A surface that combines exposed hydrophobic side chains, bare backbone and several glutamates poses a mixed chemical problem: a binder must cover the nonpolar groups without stranding polar ones away from water. Here that surface belonged to a 4Fe-4S ferredoxin-type domain-containing protein from the Asgard group, and the binder was an antibody Fv.

Target sequence: MENQFLQKIIIKAENCTGCRICQMICSLTHTKTVNYSNARIKIEEPYPSIPKITFTSDCVGCGECVSHCLYEALKIEESEE

Starting design: VH: EVQLLESGGDLIQPGGSLRLSCAASGVTLSLYHMSWVRQAPGKGLEWVSIIYIGGNTYYADSVKGRFTISRDNSKNTLYLQMHSLRAEDTAVYYCARALGGNSFDVWGKGTTVTVSS VL: DIVMTQSPSFLSASVGDRVTITCRASQGIFLFLAWYQQKPGKAPKLLIQAADILQSGVPSRFSGSGSGTEFTLTISSLQPEDFATYYCQQSLLKPWTFGQGTKVEIK

Modelled complex:
């Protein structure tokens, strides 16, 4: 069963500043430590492109990364009627 | 113009229950994180609860297990169901829209809950 | 919990004065700091998010600065409508907490 959060996430990588707060809060929330390798969201800044933003299979859709994005690089898809 | 209007505040005895409502206009609530924040008479602000866009809910420890945040998207309305009310729950309760970064950019006018014998 | 401490708790000032309010966090919160204005009987109004981002419709005489644990709100030239109580709020870790408030009064 696929995570509904991951089905609805919109990534606007062009807005990402690379601050990695989303990784910090994800690690802290799920492992009680700040270790970016334990984060279930990954921010990669391959030269010379904009950041690549991906999620690991461990993501449970808690929403903390979206909540902590100051720059609207992470958003949830709007529902249509 | 975005407006939030709370209702359902009342005078109630300890142990009682109330449901607060927050009706929204000029905004679709399901597109935003939505929160309750309260202010006891003559005191500062205290965060109570939030519901994220995706539906996940979170609570301050002081209300956890007693309060439930929810929303009804068809009515564009946020709710706070309160049970086992205590004197320390006495406050003006504000409905608020949260921005990314968890600051609150739109507030309702508040509804007053008084818990007293 | 992250404790937010404002200084001063009370401030008496005249129209035209430069006013500075300080907010300190008990641990680092990066830029997750907001400032609110509240007048008696009214809901708070967001002035600044992310430490220094002025909200739409807020006069440019308001500004914010700081990062980590120490933040300031500055009103460059106080106006009659600025007499109010000001709150800071950390928004990094739940529970999100507010400072005790700074009441700005007319001298």
């Amino acid at each position: 069963m696929e995570n509904q959060f991951l089905q609805k996430i919109i990534i606007k990588a062009e807005n990402c500043t690379g601050c990695r707060i989303c990784q910090m809060i994800c690690s802290l929330t799920h492992t009680k430590t700040v270790n970016y390798s334990n984060a279930r969201i990954k921010i990669e800044e391959p030269y010379p492109s904009i950041p690549k933003i991906t999620f690991t299979s461990d993501c449970v859709g808690c929403g903390e990364c979206v909540s902590h994005c100051l720059y609207e690089a992470l958003k949830i898809e709007e529902s249509e009627e | 113009e975005v407006q939030l209007l709370e209702s359902g505040g009342d005078l109630i005895q300890p142990g009682g229950s109330l449901r607060l409502s927050c009706a929204a206009s000029g905004v679709t609530l399901s597109l935003y994180h939505m929160s309750w924040v309260r202010q006891a008479p003559g005191k500062g602000l205290e965060w109570v609860s939030i519901i994220y866009i995706g539906g996940n809910t979170y609570y301050a420890d002081s209300v956890k297990g007693r309060f439930t945040i929810s929303r009804d998207n068809s009515k564009n309305t946020l709710y706070l169901q309160m049970h086992s009310l205590r004197a320390e729950d006495t406050a003006v309760y504000y409905c608020a829209r949260a921005l990314g970064g968890n600051s609150f950019d739109v507030w309702g006018k508040g509804t007053t809950v008084t818990v007293s014998s | 919990d992250i404790v937010m401490t404002q200084s001063p708790s009370f401030l008496s000032a005249s129209v035209g004065d430069r006013v500075t309010i300080t907010c300190r966090a008990s641990q680092g919160i990066f830029l997750f700091l907001a400032w609110y204005q509240q007048k008696p009987g009214k809901a708070p109004k967001l002035l600044i998010q992310a430490a220094d981002i002025l909200q739409s419709g807020v006069p440019s005489r308001f500004s914010g600065s700081g990062s980590g644990t120490e933040f300031t709100l500055t009103i460059s030239s106080l106006q009659p409508e600025d007499f109010a109580t000001y709150y800071c709020q950390q928004s990094l870790l739940k529970p999100w907490t507010f400072g005790q408030g700074t009441k700005v009064e007319i001298k």

All structures and outcomes were computed, and no affinity was measured. Numbering is sequential along each chain; binder residues are marked VH or VL, and unmarked residues belong to the target. Each design was made from, and compared with, the best so far, called the template.

With VH G100S, predicted affinity increased. The glycine, in CDR-H3, had grazed Ser67, Cys69 and Leu70; serine lay just as lightly against Val66, Ser67 and Cys69, while VH Asn102 lost its hydrogen bond to Ser67. These contacts did not explain the gain, although replacing glycine may have restrained the loop. This design became the template.

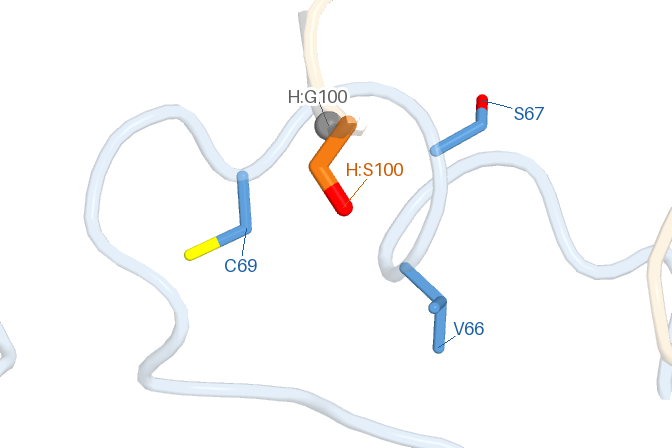
VH G100S beside Val66, Ser67 and Cys69, with the old side chain gray, the new one orange and target residues blue. Here and below, any dashes link polar atoms that lie close in one sampled model; only those that persist from model to model count as bonds in the text.

VH N102Q/VL L92H was predicted to destabilize the complex severely. VL Leu92 had rested against Met24 and hydrogen-bonded through its backbone to His68, while VH Asn102 skimmed Ser67 and His68. No reliable binding geometry emerged. A polar imidazole may have suited the methionine poorly, but the longer glutamine could equally have been responsible.

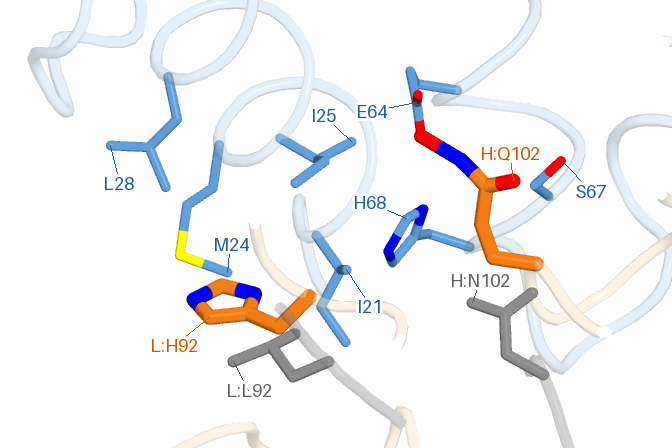
VH N102Q/VL L92H near Met24, Ile25, Ser67 and His68.

The predicted effect of VH G54P, in CDR-H2, was negative. A glancing contact with Glu78 gave way to equally faint ones with Phe5 and Gly61. VH Asn56 lost its hydrogen bond to the Cys62 backbone, and VH Leu31 its packing against Glu80, suggesting that proline's restricted backbone disturbed the surrounding fit.

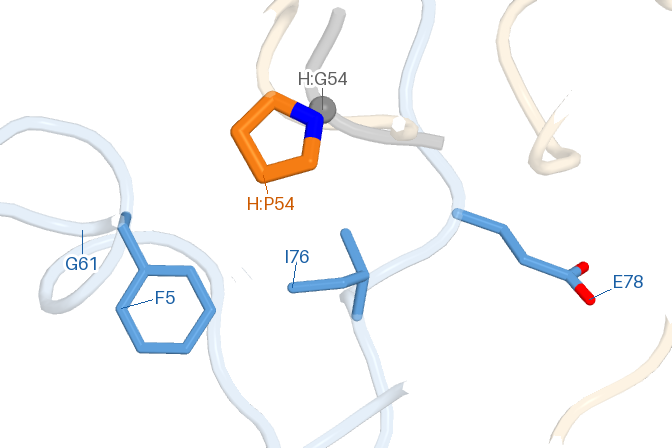
VH G54P with Phe5, Gly61, Ile76 and Glu78.

VH Y58L/VL F32W was expected to reduce affinity greatly. VH Tyr58 had hydrogen-bonded to the Cys62 backbone, and VL Phe32 had nestled among Ile21, His68 and Leu70. Leucine has no hydroxyl and tryptophan needs more room, so either could have hurt; the design could not be placed confidently on the target.

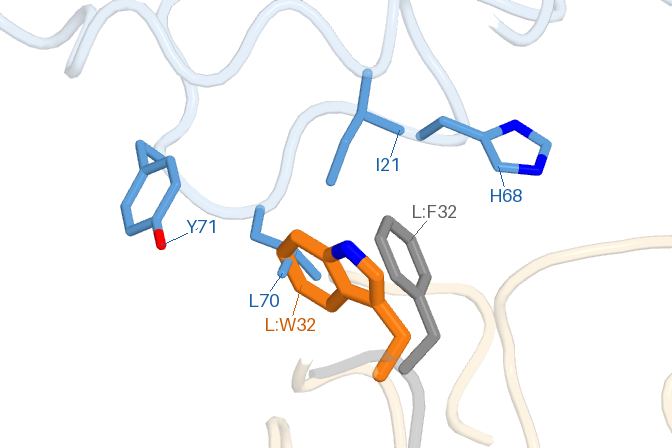
VL F32W laid onto the template's pose, with Ile21, His68, Leu70 and Tyr71.

VH L31R/VL L92V was predicted to be advantageous. In CDR-H1, leucine had lain against Glu78 and Glu80, whereas arginine packed against Glu78 and formed a salt bridge with it, a more natural pairing for a carboxylate. In CDR-L3, the shorter valine traded the Met24 contact and the His68 hydrogen bond for packing against Ile25.

Elsewhere, VH His33 settled against Ser67, VH Asn102 regained its hydrogen bond there, and VL Phe30 moved from Ile21 to Met24, while VH Ile53 and VH Asn56 lost packing against Glu78 and Cys62, respectively. Neither change could be credited alone, and both were carried forward.

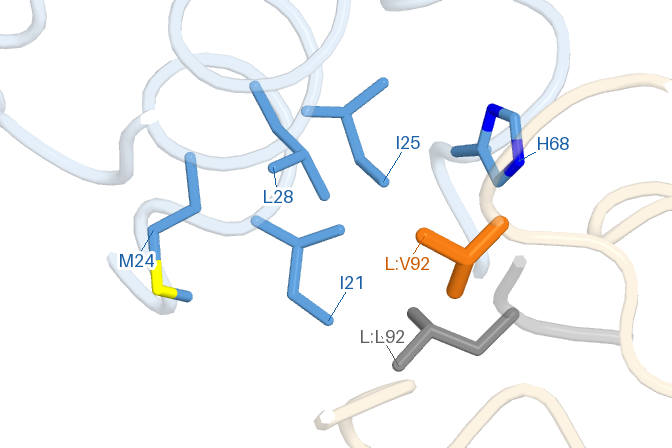
VL L92V among Ile21, Met24, Ile25, Leu28 and His68.

VH G55R/N56I left predicted affinity essentially unchanged. Arginine formed a salt bridge with Glu78 where glycine had made no lasting contact. Isoleucine, however, only brushed the region where asparagine had hydrogen-bonded to the backbone of Gly61 and Cys62. Gain and loss plausibly cancelled, and the template was retained.

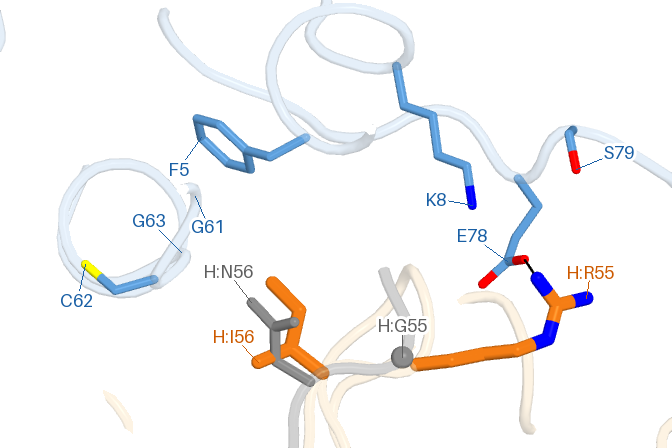
VH G55R/N56I with Phe5, Gly61, Cys62, Gly63 and Glu78.

When VH G54P was tried on the current template, predicted affinity again decreased. Glycine had only skirted Lys8 and Ile76; proline packed against Ile76, and VH Ile53 gained contact with Glu78. Yet the hydrogen bond from VH Asn56 to Cys62 vanished once more, suggesting that loop geometry mattered more than added packing.

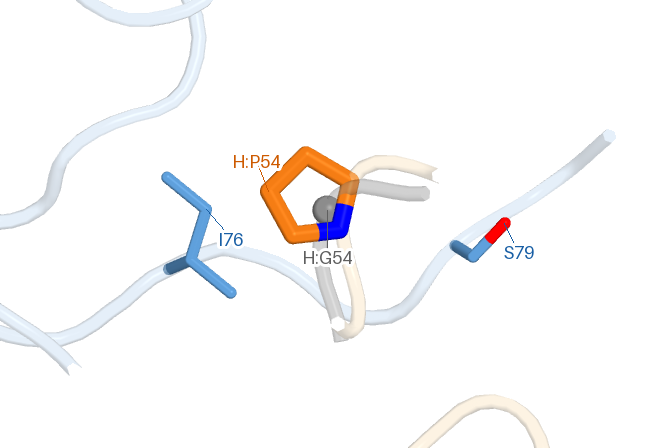
VH G54P beside Ile76 and Ser79.

VH Y52K was predicted to be highly damaging. Tyrosine had lain across Gly63, Glu64 and Ser67, hydrogen-bonding to the latter two. Although lysine might seem a good partner for Glu64, no dependable complex was modelled. A flexible cation apparently could not replace a flat ring bearing a well-placed hydroxyl.

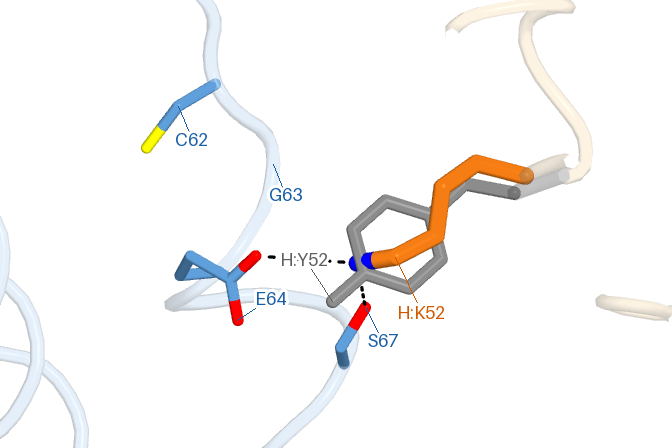
VH Y52K with Cys62, Gly63, Glu64 and Ser67.

VL D52S was predicted to be tolerated, with no clear gain or loss. Neither side chain at this CDR-L2 position touched the target consistently, which probably explained why removing the charge mattered so little. The change was not kept.

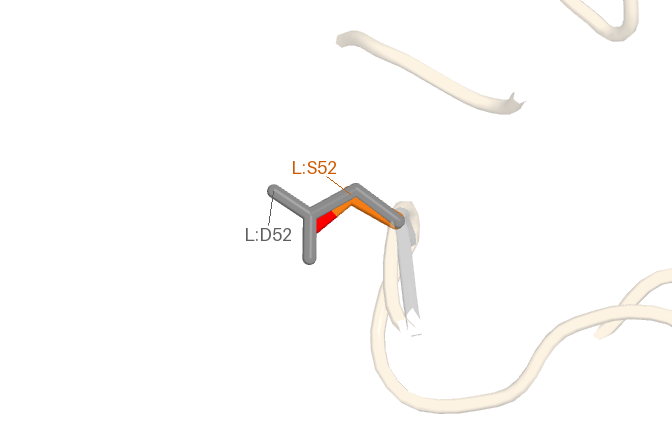
VL D52S, with no target residue near enough to be drawn.

For VH H33Y/VL V92L, the predicted effect was negative. Tyrosine kept histidine's packing against Ser67 and added a hydrogen bond to the Gly63 backbone; leucine recovered the backbone bond to His68 but gave up Ile25. VH Ser100 also bonded to the backbone of Val66 and Cys69, and VL Phe30 reached Ile21. However, the VH Arg31 salt bridge disappeared, and Ser67 lost its packing with VH Tyr52 and its bond to VH Asn102. These losses seemingly outweighed the new hydrogen bonds.

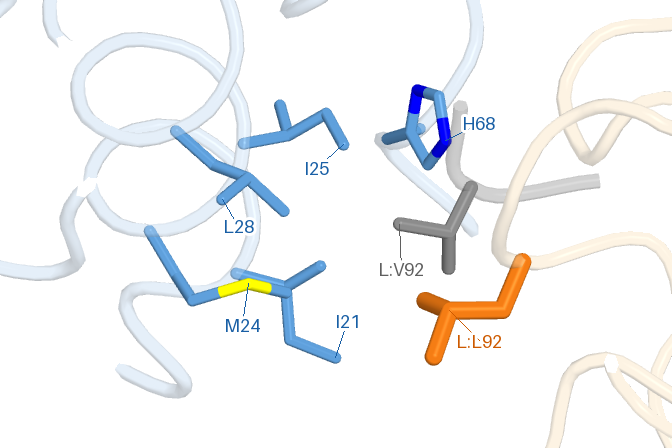
VL V92L near Ile21, Met24, Ile25, Leu28 and His68.

VH R31S/S100D was expected to enhance affinity. VH Ser31 hydrogen-bonded to Glu78 in place of arginine's packing and salt bridge, so the ion pair appeared dispensable. VH Asp100 kept serine's light contacts with Ser67, Cys69 and Leu70 and also grazed Val66 and Glu72. The contacts offered no clear reason for the improvement. Both changes entered the template.

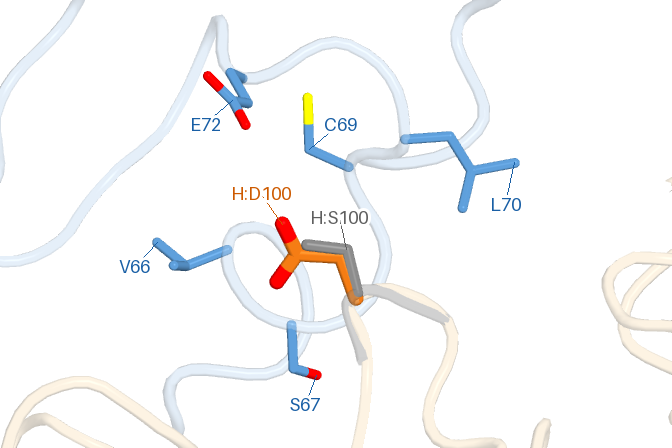
VH S100D with Val66, Ser67, Cys69, Leu70 and Glu72.

Predicted affinity decreased sharply with VL F30R/L31I. VL Phe30 had by then covered Met24, Ile25, Leu28 and Val34, whereas VL Leu31 merely brushed Ile21 and Leu70. No trustworthy pose resulted. Placing a charge on that hydrophobic patch was the likelier cause, though the changes were not tested separately.

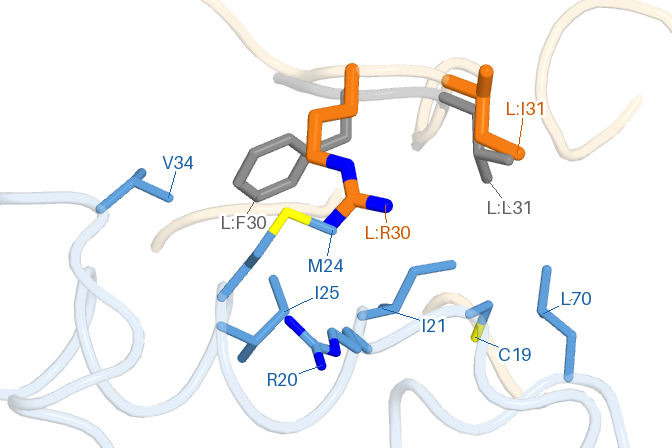
VL F30R/L31I laid onto the template's pose, with Ile21, Met24, Ile25, Val34 and Leu70.

VH D100G, which restored the starting residue, was predicted to destabilize the complex greatly. Glycine stayed loosely in touch with Ser67, Cys69 and Leu70, losing only marginal contacts with Val66 and Glu72, too little to explain the effect. Since both serine and aspartate outperformed glycine, excess loop flexibility was a reasonable inference.

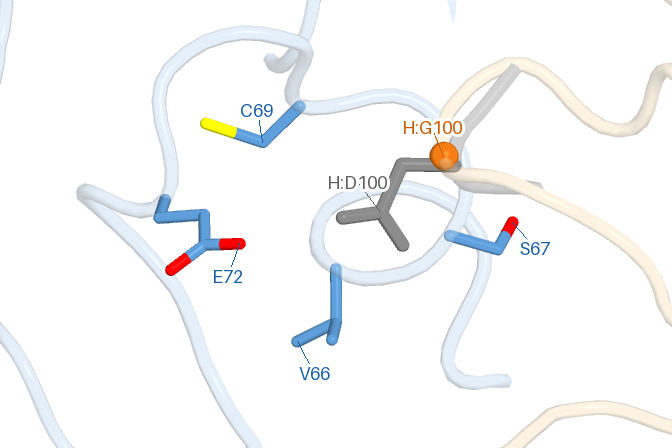
VH D100G beside Val66, Ser67, Cys69 and Glu72.

VH N56Q/G101Q had a strongly negative predicted effect. VH Asn56 had hydrogen-bonded to the main chain of Gly61 and Cys62, and VH Gly101 had bonded backbone to backbone with Ser67. The new design found no convincing orientation. A longer amide may have overshot its partners, or a side chain replacing glycine may have blocked the close approach.

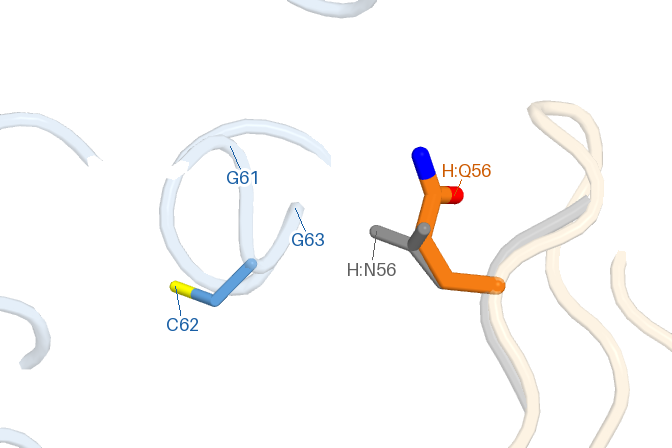
VH N56Q laid onto the template's pose, with Gly61, Cys62 and Gly63.

On its own, VH H33Y was expected to reduce affinity by a large margin. Tyrosine still lay against Ser67, but the existing hydrogen bonds to that serine from VH Tyr52, VH Gly101 and VH Asn102 were lost. VH Asn102 bonded instead to the Ser67 backbone and His68, and VL Leu31 packed against Leu70. As in the earlier design containing it, the larger ring appeared to upset the network around Ser67.

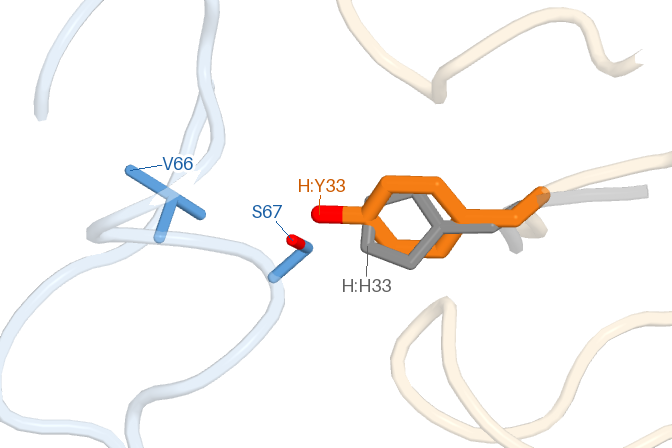
VH H33Y beside Val66 and Ser67.

The best design overall was the one produced by VH R31S/S100D, differing from the start by VH L31S/G100D and VL L92V. Its predicted affinity was far higher than that of the starting design, although confidence in its modelled interface was only moderate.

Final design: VH: EVQLLESGGDLIQPGGSLRLSCAASGVTLSSYHMSWVRQAPGKGLEWVSIIYIGGNTYYADSVKGRFTISRDNSKNTLYLQMHSLRAEDTAVYYCARALDGNSFDVWGKGTTVTVSS VL: DIVMTQSPSFLSASVGDRVTITCRASQGIFLFLAWYQQKPGKAPKLLIQAADILQSGVPSRFSGSGSGTEFTLTISSLQPEDFATYYCQQSVLKPWTFGQGTKVEIK

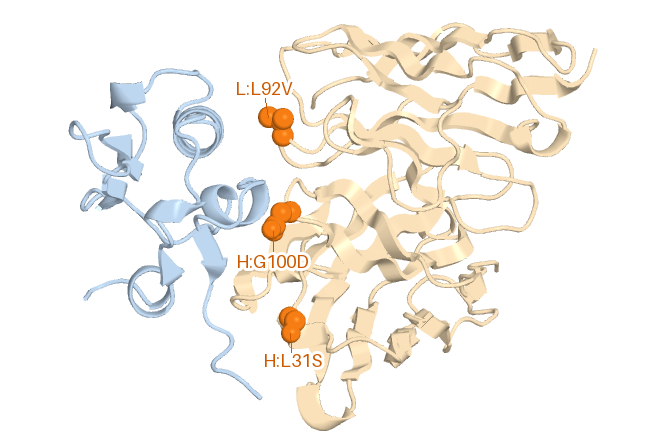
The final complex, with the target pale blue, the binder pale orange and side chains that differ from the start as orange spheres.

Taken together, the predictions favored a closely fitted polar network around Ser67: tyrosine at VH 52, histidine rather than tyrosine at VH 33, glycine at VH 101 and asparagine at VH 102. VH Asn56 and VH Tyr58 satisfied the exposed backbone around Cys62. VL Phe30, VL Phe32, VL Val92 and VL Leu93 supplied nonpolar cover for the helical face from Ile21 to Leu28, while VL Lys94 and VH Ser31 partnered Glu64 and Glu78. Several of these preferences rested only on paired changes or modelled contacts.

Single changes gave the clearest predicted warnings: avoid glycine at VH 100, where aspartate or serine fared better, proline at VH 54, lysine at VH 52 and tyrosine at VH 33. Charge on the hydrophobic patch also looked unfavorable, as did new contacts bought at the expense of the Ser67 network.